Side-chain substitutions in a minibinder against a PRC-barrel domain

An arginine in an Asp-Arg-Gly-Asn loop marks this site on a PRC-barrel domain-containing protein from Actinomycetota. The binder was a 94-residue miniprotein. All structures and outcomes here were computational predictions, not experimental measurements.

Target sequence: MRRLSEVAGTKVMSKASAQKMGKVERILLDVPPRRIVALQVGRDELVTWADVSGVGHDAVVVESEDRVRTATDAREERAMAGDFDWKHKLVLSDRGNELGEVVELEFDEVTGDLEAVQTTEGTVDAGRLHALGPYCLVVRHQDGTELPG

Starting binder: NRVKRLQNLQIIILTIISMVDKEILKEYLKLKKELGIKGEFSGKLSKEEEKELLKQVKLLKKLFKKVAKKKPEYKEMAEEMEEEIEELEEEVES

This is the structural model for those sequences.
Amino acid sequence: MRRLSEVAGTKVMSKASAQKMGKVERILLDVPPRRIVALQVGRDELVTWADVSGVGHDAVVVESEDRVRTATDAREERAMAGDFDWKHKLVLSDRGNELGEVVELEFDEVTGDLEAVQTTEGTVDAGRLHALGPYCLVVRHQDGTELPG
Amino acid sequence: NRVKRLQNLQIIILTIISMVDKEILKEYLKLKKELGIKGEFSGKLSKEEEKELLKQVKLLKKLFKKVAKKKPEYKEMAEEMEEEIEELEEEVES
């Protein structure tokens, strides 16, 4: 388990050439599927998670420089523009209750799956994440904490 | 189950509004606070709580119609939701 803040800004290394390619400019998330889907490694450049060989303490390793591409759809274009950035995003339950703002996301560094969201008002398990949009992160109401029956 | 249908409508409409229109989302959150609507309910709902849930869903429907005016791809969904909400309103009142 790693924190997104620990990966942001780290260097990106090519496995194929053993050369530095740049740095993690932005971590691209989506909900669903509740995981890291890509890393932005340059102004207009991204690498999908499938081509990430590993997330180390000091560097992110990608398969090779030729796996770098530009955005291919509107969602990716908006993501690279920062529309779906996680930091300070309003957290809203699907019942309309405000649950604070995102402070941190925790993820599995092997799979890229999100595991938990730390908010200003507490921890939200990633299983509750419903949708990530430009204005808020929507989470499902947690039935087990408020339903005695 | 009437309550579950209302809650599903609430989830769907709120999610769409929150994804497509920041100003309408802000309007919803502001109106919810001004009307004293408490938001989440747990367990079996009393008759009064069911009416409050219906009130929230009707507010969301009204705001969703504003979204549908701007984005035609939501027009059919808004019409179907209006019909379902009218049906559920009659059930709550009877």

The starting design was the first lead. Every substitution was made in the binder, and all residues cited from position 90 upward belong to the target.

Round 1. E40V and G43P changed a binder loop, where Glu40 lay against the target's His141, near the like-charged Glu146, and Gly43 had no consistent contact. The pair ranked worse than the starting design. No reliable pose was found, so neither new side chain could be placed and the loss could not be assigned to either from this round alone.

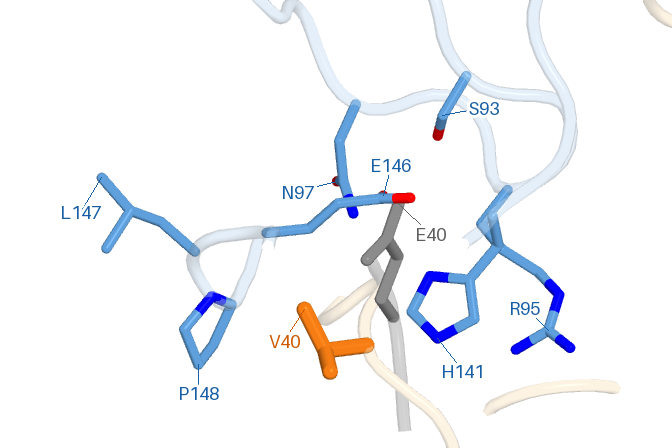
E40V near the target's Arg95, Asn97, His141 and Glu146, with the old side chain gray, the new one orange and target residues blue. Dashes in these pictures mark polar contacts in a single prediction; the discussion ignores those that don't recur across predictions.

Round 2. D21E lengthened an acidic loop residue that only grazed the target's Tyr135. Predicted binding was essentially unchanged. Glutamate grazed the same ring, so the extra methylene apparently reached nothing useful.

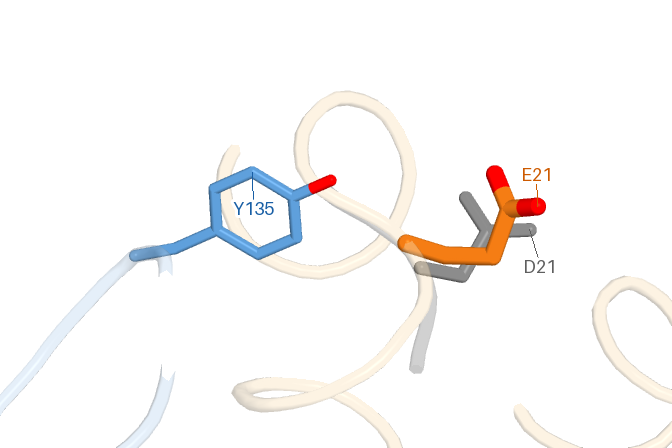
D21E beside the target's Tyr135.

Round 3. G43P was tried alone, at the glycine that lacked a stable target contact. It ranked level with the current lead. Proline found no partner either, and binder Gln10 lost its hydrogen bond to the Arg95 backbone. This tolerance suggested that the loss in round 1 came from E40V or from the combination.

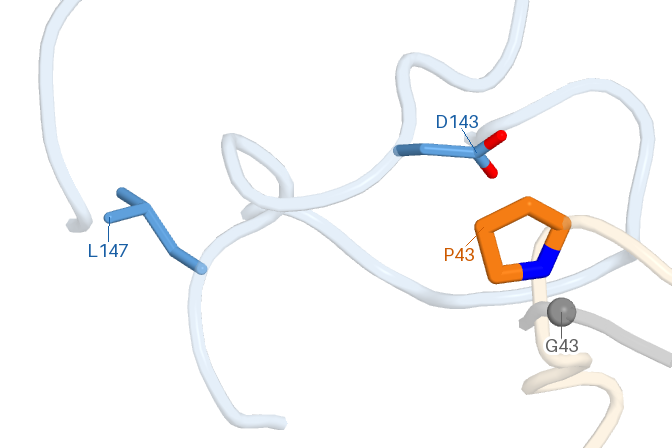
G43P with the target's Asp143 and Leu147.

Round 4. I11K and S18A altered the first helix, where Ile11 rested on the target's Asp94 and Ser18 brushed Tyr135, Cys136 and Val138. Predicted binding was far stronger, and this design became the current lead. Lys11 contacted both Asp94 and His130, while Ala18 kept the same faint contacts as serine. A long, positive side chain plausibly suited the acidic neighbor, though no salt bridge appeared, and alanine may have steadied the helix. Neither substitution was tested alone.

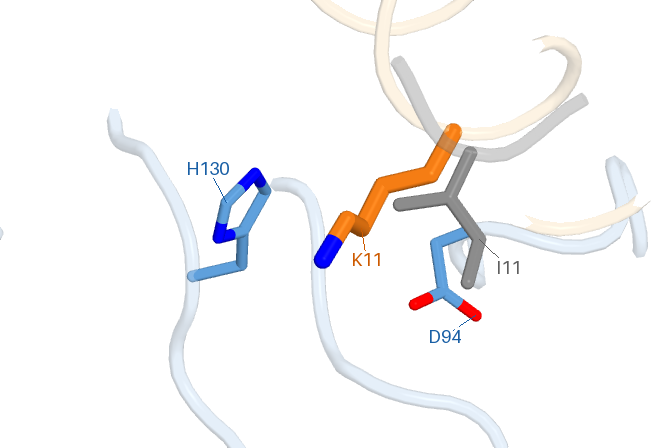
I11K with the target's Asp94 and His130.

Round 5. T15I replaced a first-helix threonine lying on the target's His130, and S42R replaced a loop serine that skimmed Asp143. The calculation disfavored the pair. Ile15 touched both His130 and Val138, Arg42 held no lasting contact, and binder Glu40 gained contact with His141. Removing a hydroxyl beside the histidine may have been costly, but the contacts did not settle the cause.

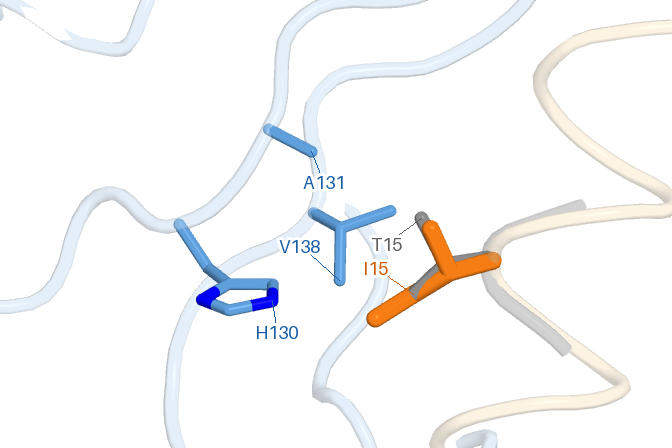
T15I among the target's His130, Ala131 and Val138.

Round 6. L14I moved the branch point of a first-helix side chain that sat against the target's Leu92 and Asp94. It outperformed the current lead in silico and was carried forward. Ile14 kept both contacts and added Arg95. Elsewhere in the binder, Tyr28 settled onto Gly96 and the Phe41 backbone hydrogen-bonded to His141, while Lys32 lost its bond to Asn97. With size and hydrophobicity unchanged, a better shape match to the start of the target loop was the likely explanation.

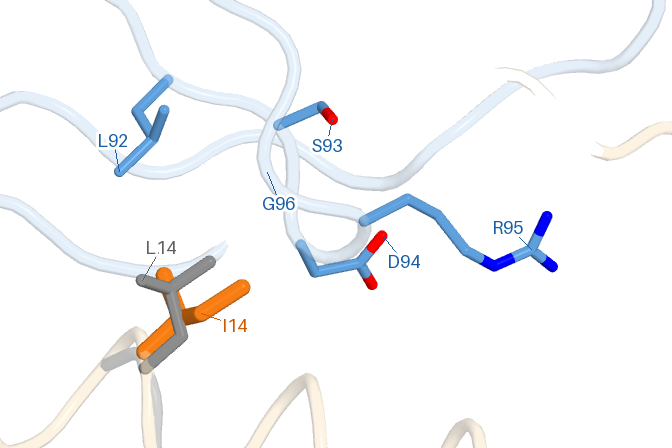
L14I against the target's Leu92 through Gly96.

Round 7. A18L and L25M involved Ala18, which lightly touched the target's Gly133 to Cys136 stretch and Val138, and second-helix Leu25, which leaned on Tyr135. The design ranked far worse. It yielded no trustworthy pose. Leucine may have crowded a space that accepted serine and alanine, although the more flexible methionine could also have contributed.

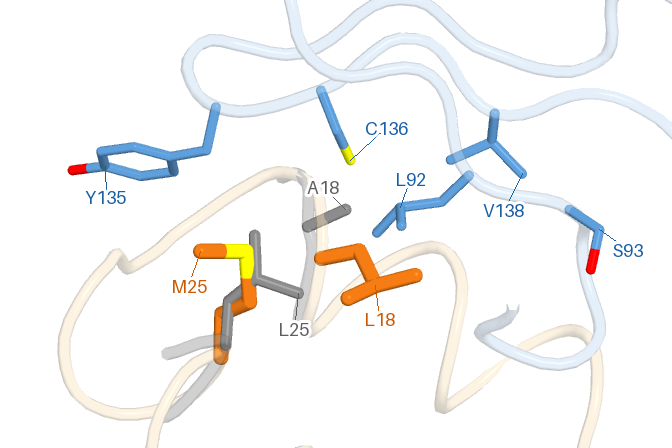
A18L and L25M near the target's Leu92, Tyr135, Cys136 and Val138.

Round 8. Q7R and K32R placed an arginine in each of the first two helices. Gln7 had contacted and hydrogen-bonded to the target's Arg95, and Lys32 had rested on Gly96 and bonded to its backbone. The calculation favored the pair, which became the current lead. Arg32 hydrogen-bonded to the backbones of Arg95 and Gly96 and also to Asn97, while Arg7 lay against Arg95 despite their shared charge. The binder's Gln10 bond to Arg95 and Phe41 bond to His141 were lost. A guanidinium group can donate to several oxygens at once, which made Arg32 a plausible contributor, but its effect was not separated from that of Arg7.

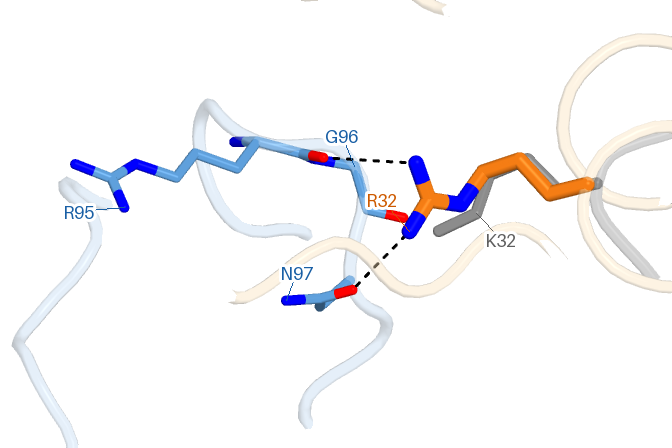
K32R at the target's Arg95, Gly96 and Asn97.

Round 9. K4R changed a first-helix lysine with no regular target contact, and E40D shortened the loop glutamate lying on the target's His141. The ranking hardly moved. Arg4 stayed out of the interface. Asp40 formed a salt bridge with Arg95 and a hydrogen bond to His141, but it also sat near Asp143 and Glu146, so repulsion may have offset the attraction.

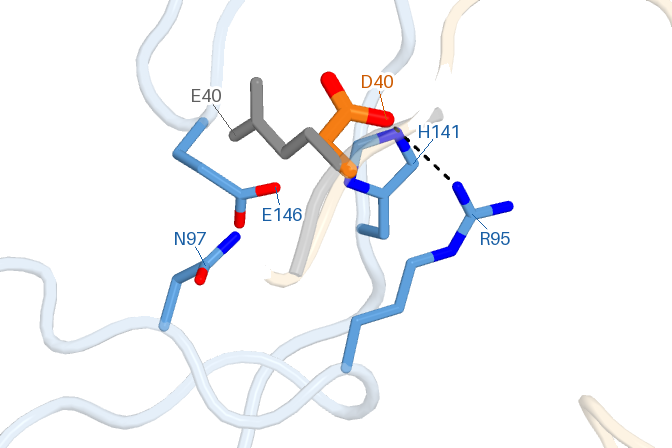
E40D among the target's Arg95, Asn97, His141 and Glu146.

Round 10. E40D was made by itself, again replacing the glutamate against the target's His141. The calculation showed no clear preference. This time Asp40 only brushed Asn97, Leu147 and Pro148, and binder Leu25 gained contact with Tyr135. The salt bridge of round 9 did not recur, suggesting that it was not a dependable feature.

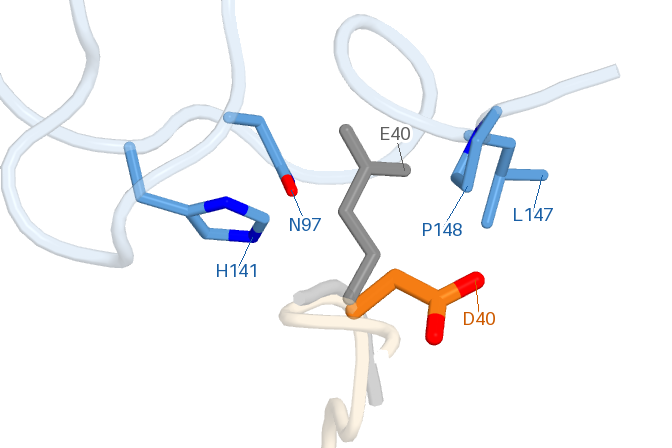
E40D with the target's Asn97, His141, Leu147 and Pro148.

Round 11. L29Y and K33E changed two second-helix residues facing the target's Glu98, which Leu29 pressed against and Lys33 just reached. Predicted binding was far weaker. The binder adopted a different pose, with Tyr29 grazing Tyr135 and Glu33 holding no contact. Either a bulky ring or a new negative charge near Glu98 could have upset the original arrangement.

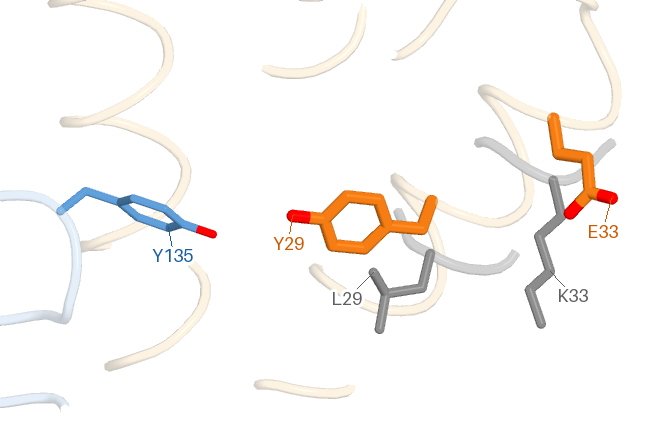
L29Y and K33E with the target's Tyr135, the old binder laid onto the new pose.

Round 12. K4R was tested alone, at the lysine that stood clear of the target. It performed about as well as the current lead in silico. Arginine also stayed clear, consistent with a charge-preserving swap outside the interface.

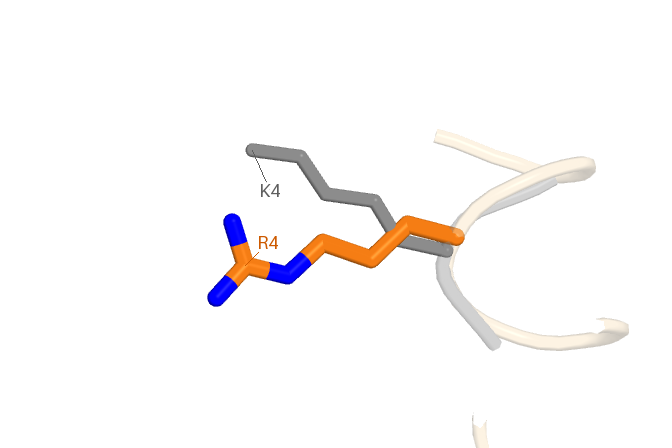
K4R, with no target residue close enough to be drawn.

Round 13. I17W put a large aromatic group in place of a first-helix isoleucine that had no persistent target contact. The substitution was expected to hurt binding. Trp17 only skimmed the target's Tyr135. Elsewhere, binder Ile14 gained Val138, Leu25 gained Tyr135, and Ala18 formed a backbone-to-backbone hydrogen bond with Tyr135. These added contacts did not explain the decline.

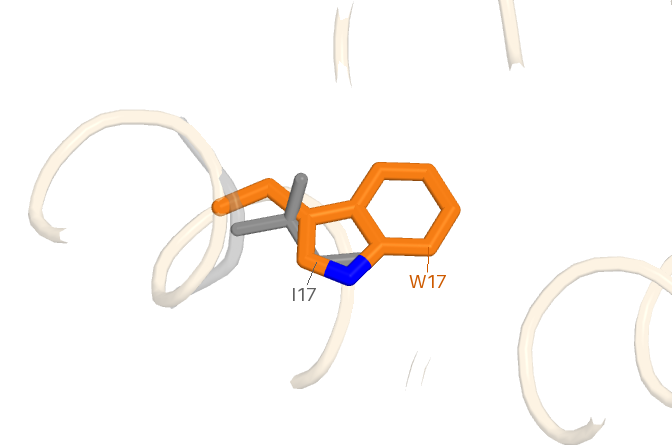
I17W, with no target residue near enough to be drawn.

Round 14. Y28R replaced the second-helix tyrosine lying on the target's Gly96. It underperformed the current lead by a wide margin in silico. Arg28 made only glancing contact with Arg95 and Gly96. Binder Arg32 lost both backbone hydrogen bonds and Ile14 left Leu92, which new contacts from Gln10, Ile14 and Leu25 did not make up for. Glycine leaves its backbone open to a flat ring, so tyrosine probably supported the fit around this loop, whereas arginine brought another positive charge near Arg95.

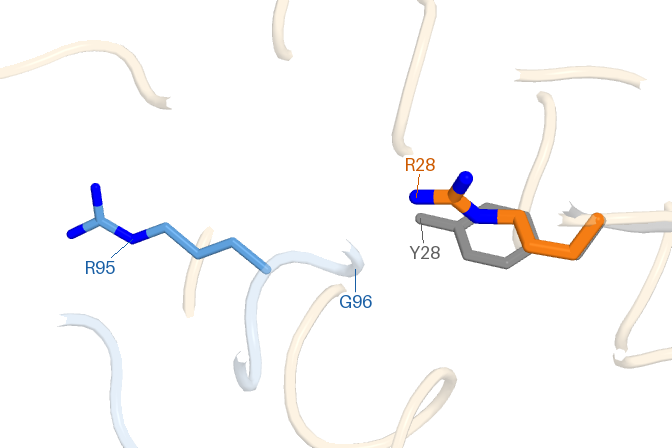
Y28R beside the target's Arg95 and Gly96.

Round 15. G39Y added a ring at a loop glycine whose backbone hydrogen-bonded to the target's Asn97. Predicted binding stayed about the same. Tyr39 lost that bond and lightly touched Asn97, His141 and Pro148, suggesting that the bond was dispensable or that these contacts compensated for it.

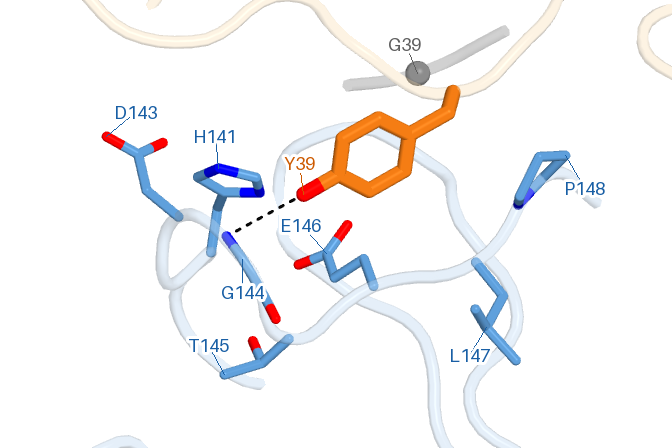
G39Y near the target's His141 and Asp143 through Pro148, the old binder laid onto the new pose.

Round 16. K11D reversed the charge of the lysine against the target's Asp94 and His130, and L25F enlarged a leucine that grazed Leu92, Tyr135 and Cys136. The calculation strongly disfavored the pair. Asp11 hydrogen-bonded to His130 but sat against the like-charged Asp94, and Phe25 contacted Leu90, Leu92, Tyr135 and Cys136. The binder's Lys22 backbone gained a bond to Tyr135, while Ile14, Thr15 and Leu29 lost Leu92, His130 and Glu98, respectively. Charge repulsion would fit round 4, but the larger ring might equally have displaced the helices.

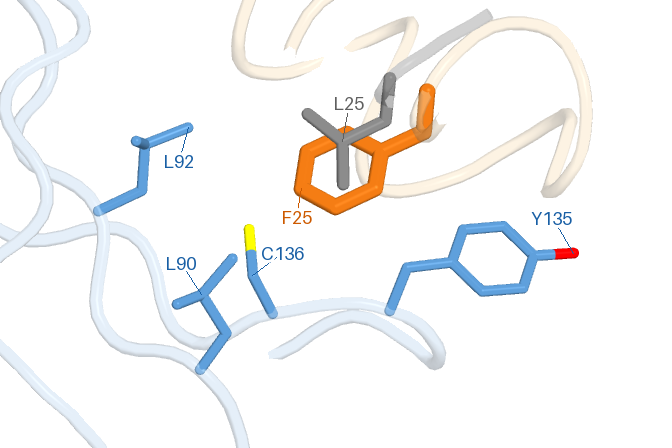
L25F against the target's Leu90, Leu92, Tyr135 and Cys136.

The best design was the one from round 8, carrying Q7R, I11K, L14I, S18A and K32R. It ranked far better than the start, and its interface was predicted with confidence.

Final binder: NRVKRLRNLQKIIITIIAMVDKEILKEYLKLRKELGIKGEFSGKLSKEEEKELLKQVKLLKKLFKKVAKKKPEYKEMAEEMEEEIEELEEEVES

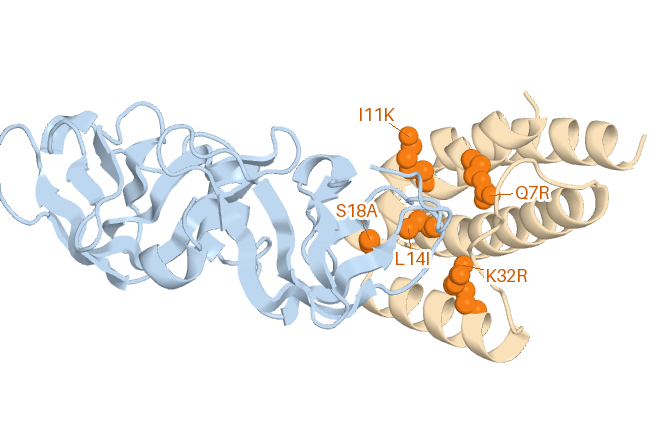
The final complex, with the target pale blue, the binder pale orange and side chains that differ from the start as orange spheres.

The predictions favored a binder that gripped the target's Asp94 to Glu98 loop with two helices. The best single-substitution evidence supported isoleucine at binder position 14, against Leu92 and Arg95, and a tyrosine ring at 28, over Gly96. Paired substitutions supported lysine at 11 beside Asp94 and His130, alanine at 18, and arginines at 7 and 32, the latter donating hydrogen bonds to the loop. Binder Thr15 on His130 and Leu29 on Glu98 appeared worth keeping. Gln10 on Arg95, Met19 on Ala131 to Gly133, and Lys22 on Tyr135 also contributed contacts but were never varied.

The calculations disfavored arginine at binder position 28 and tryptophan at 17. Less certainly, since these came in pairs, they argued against acids at 11 or 33, larger side chains at 18, 25 or 29, and branched hydrophobes at 15 or 40. The substitutions tried at 4, 21, 39 and 43 made little predicted difference, and additional contacts alone were no guide to a better design.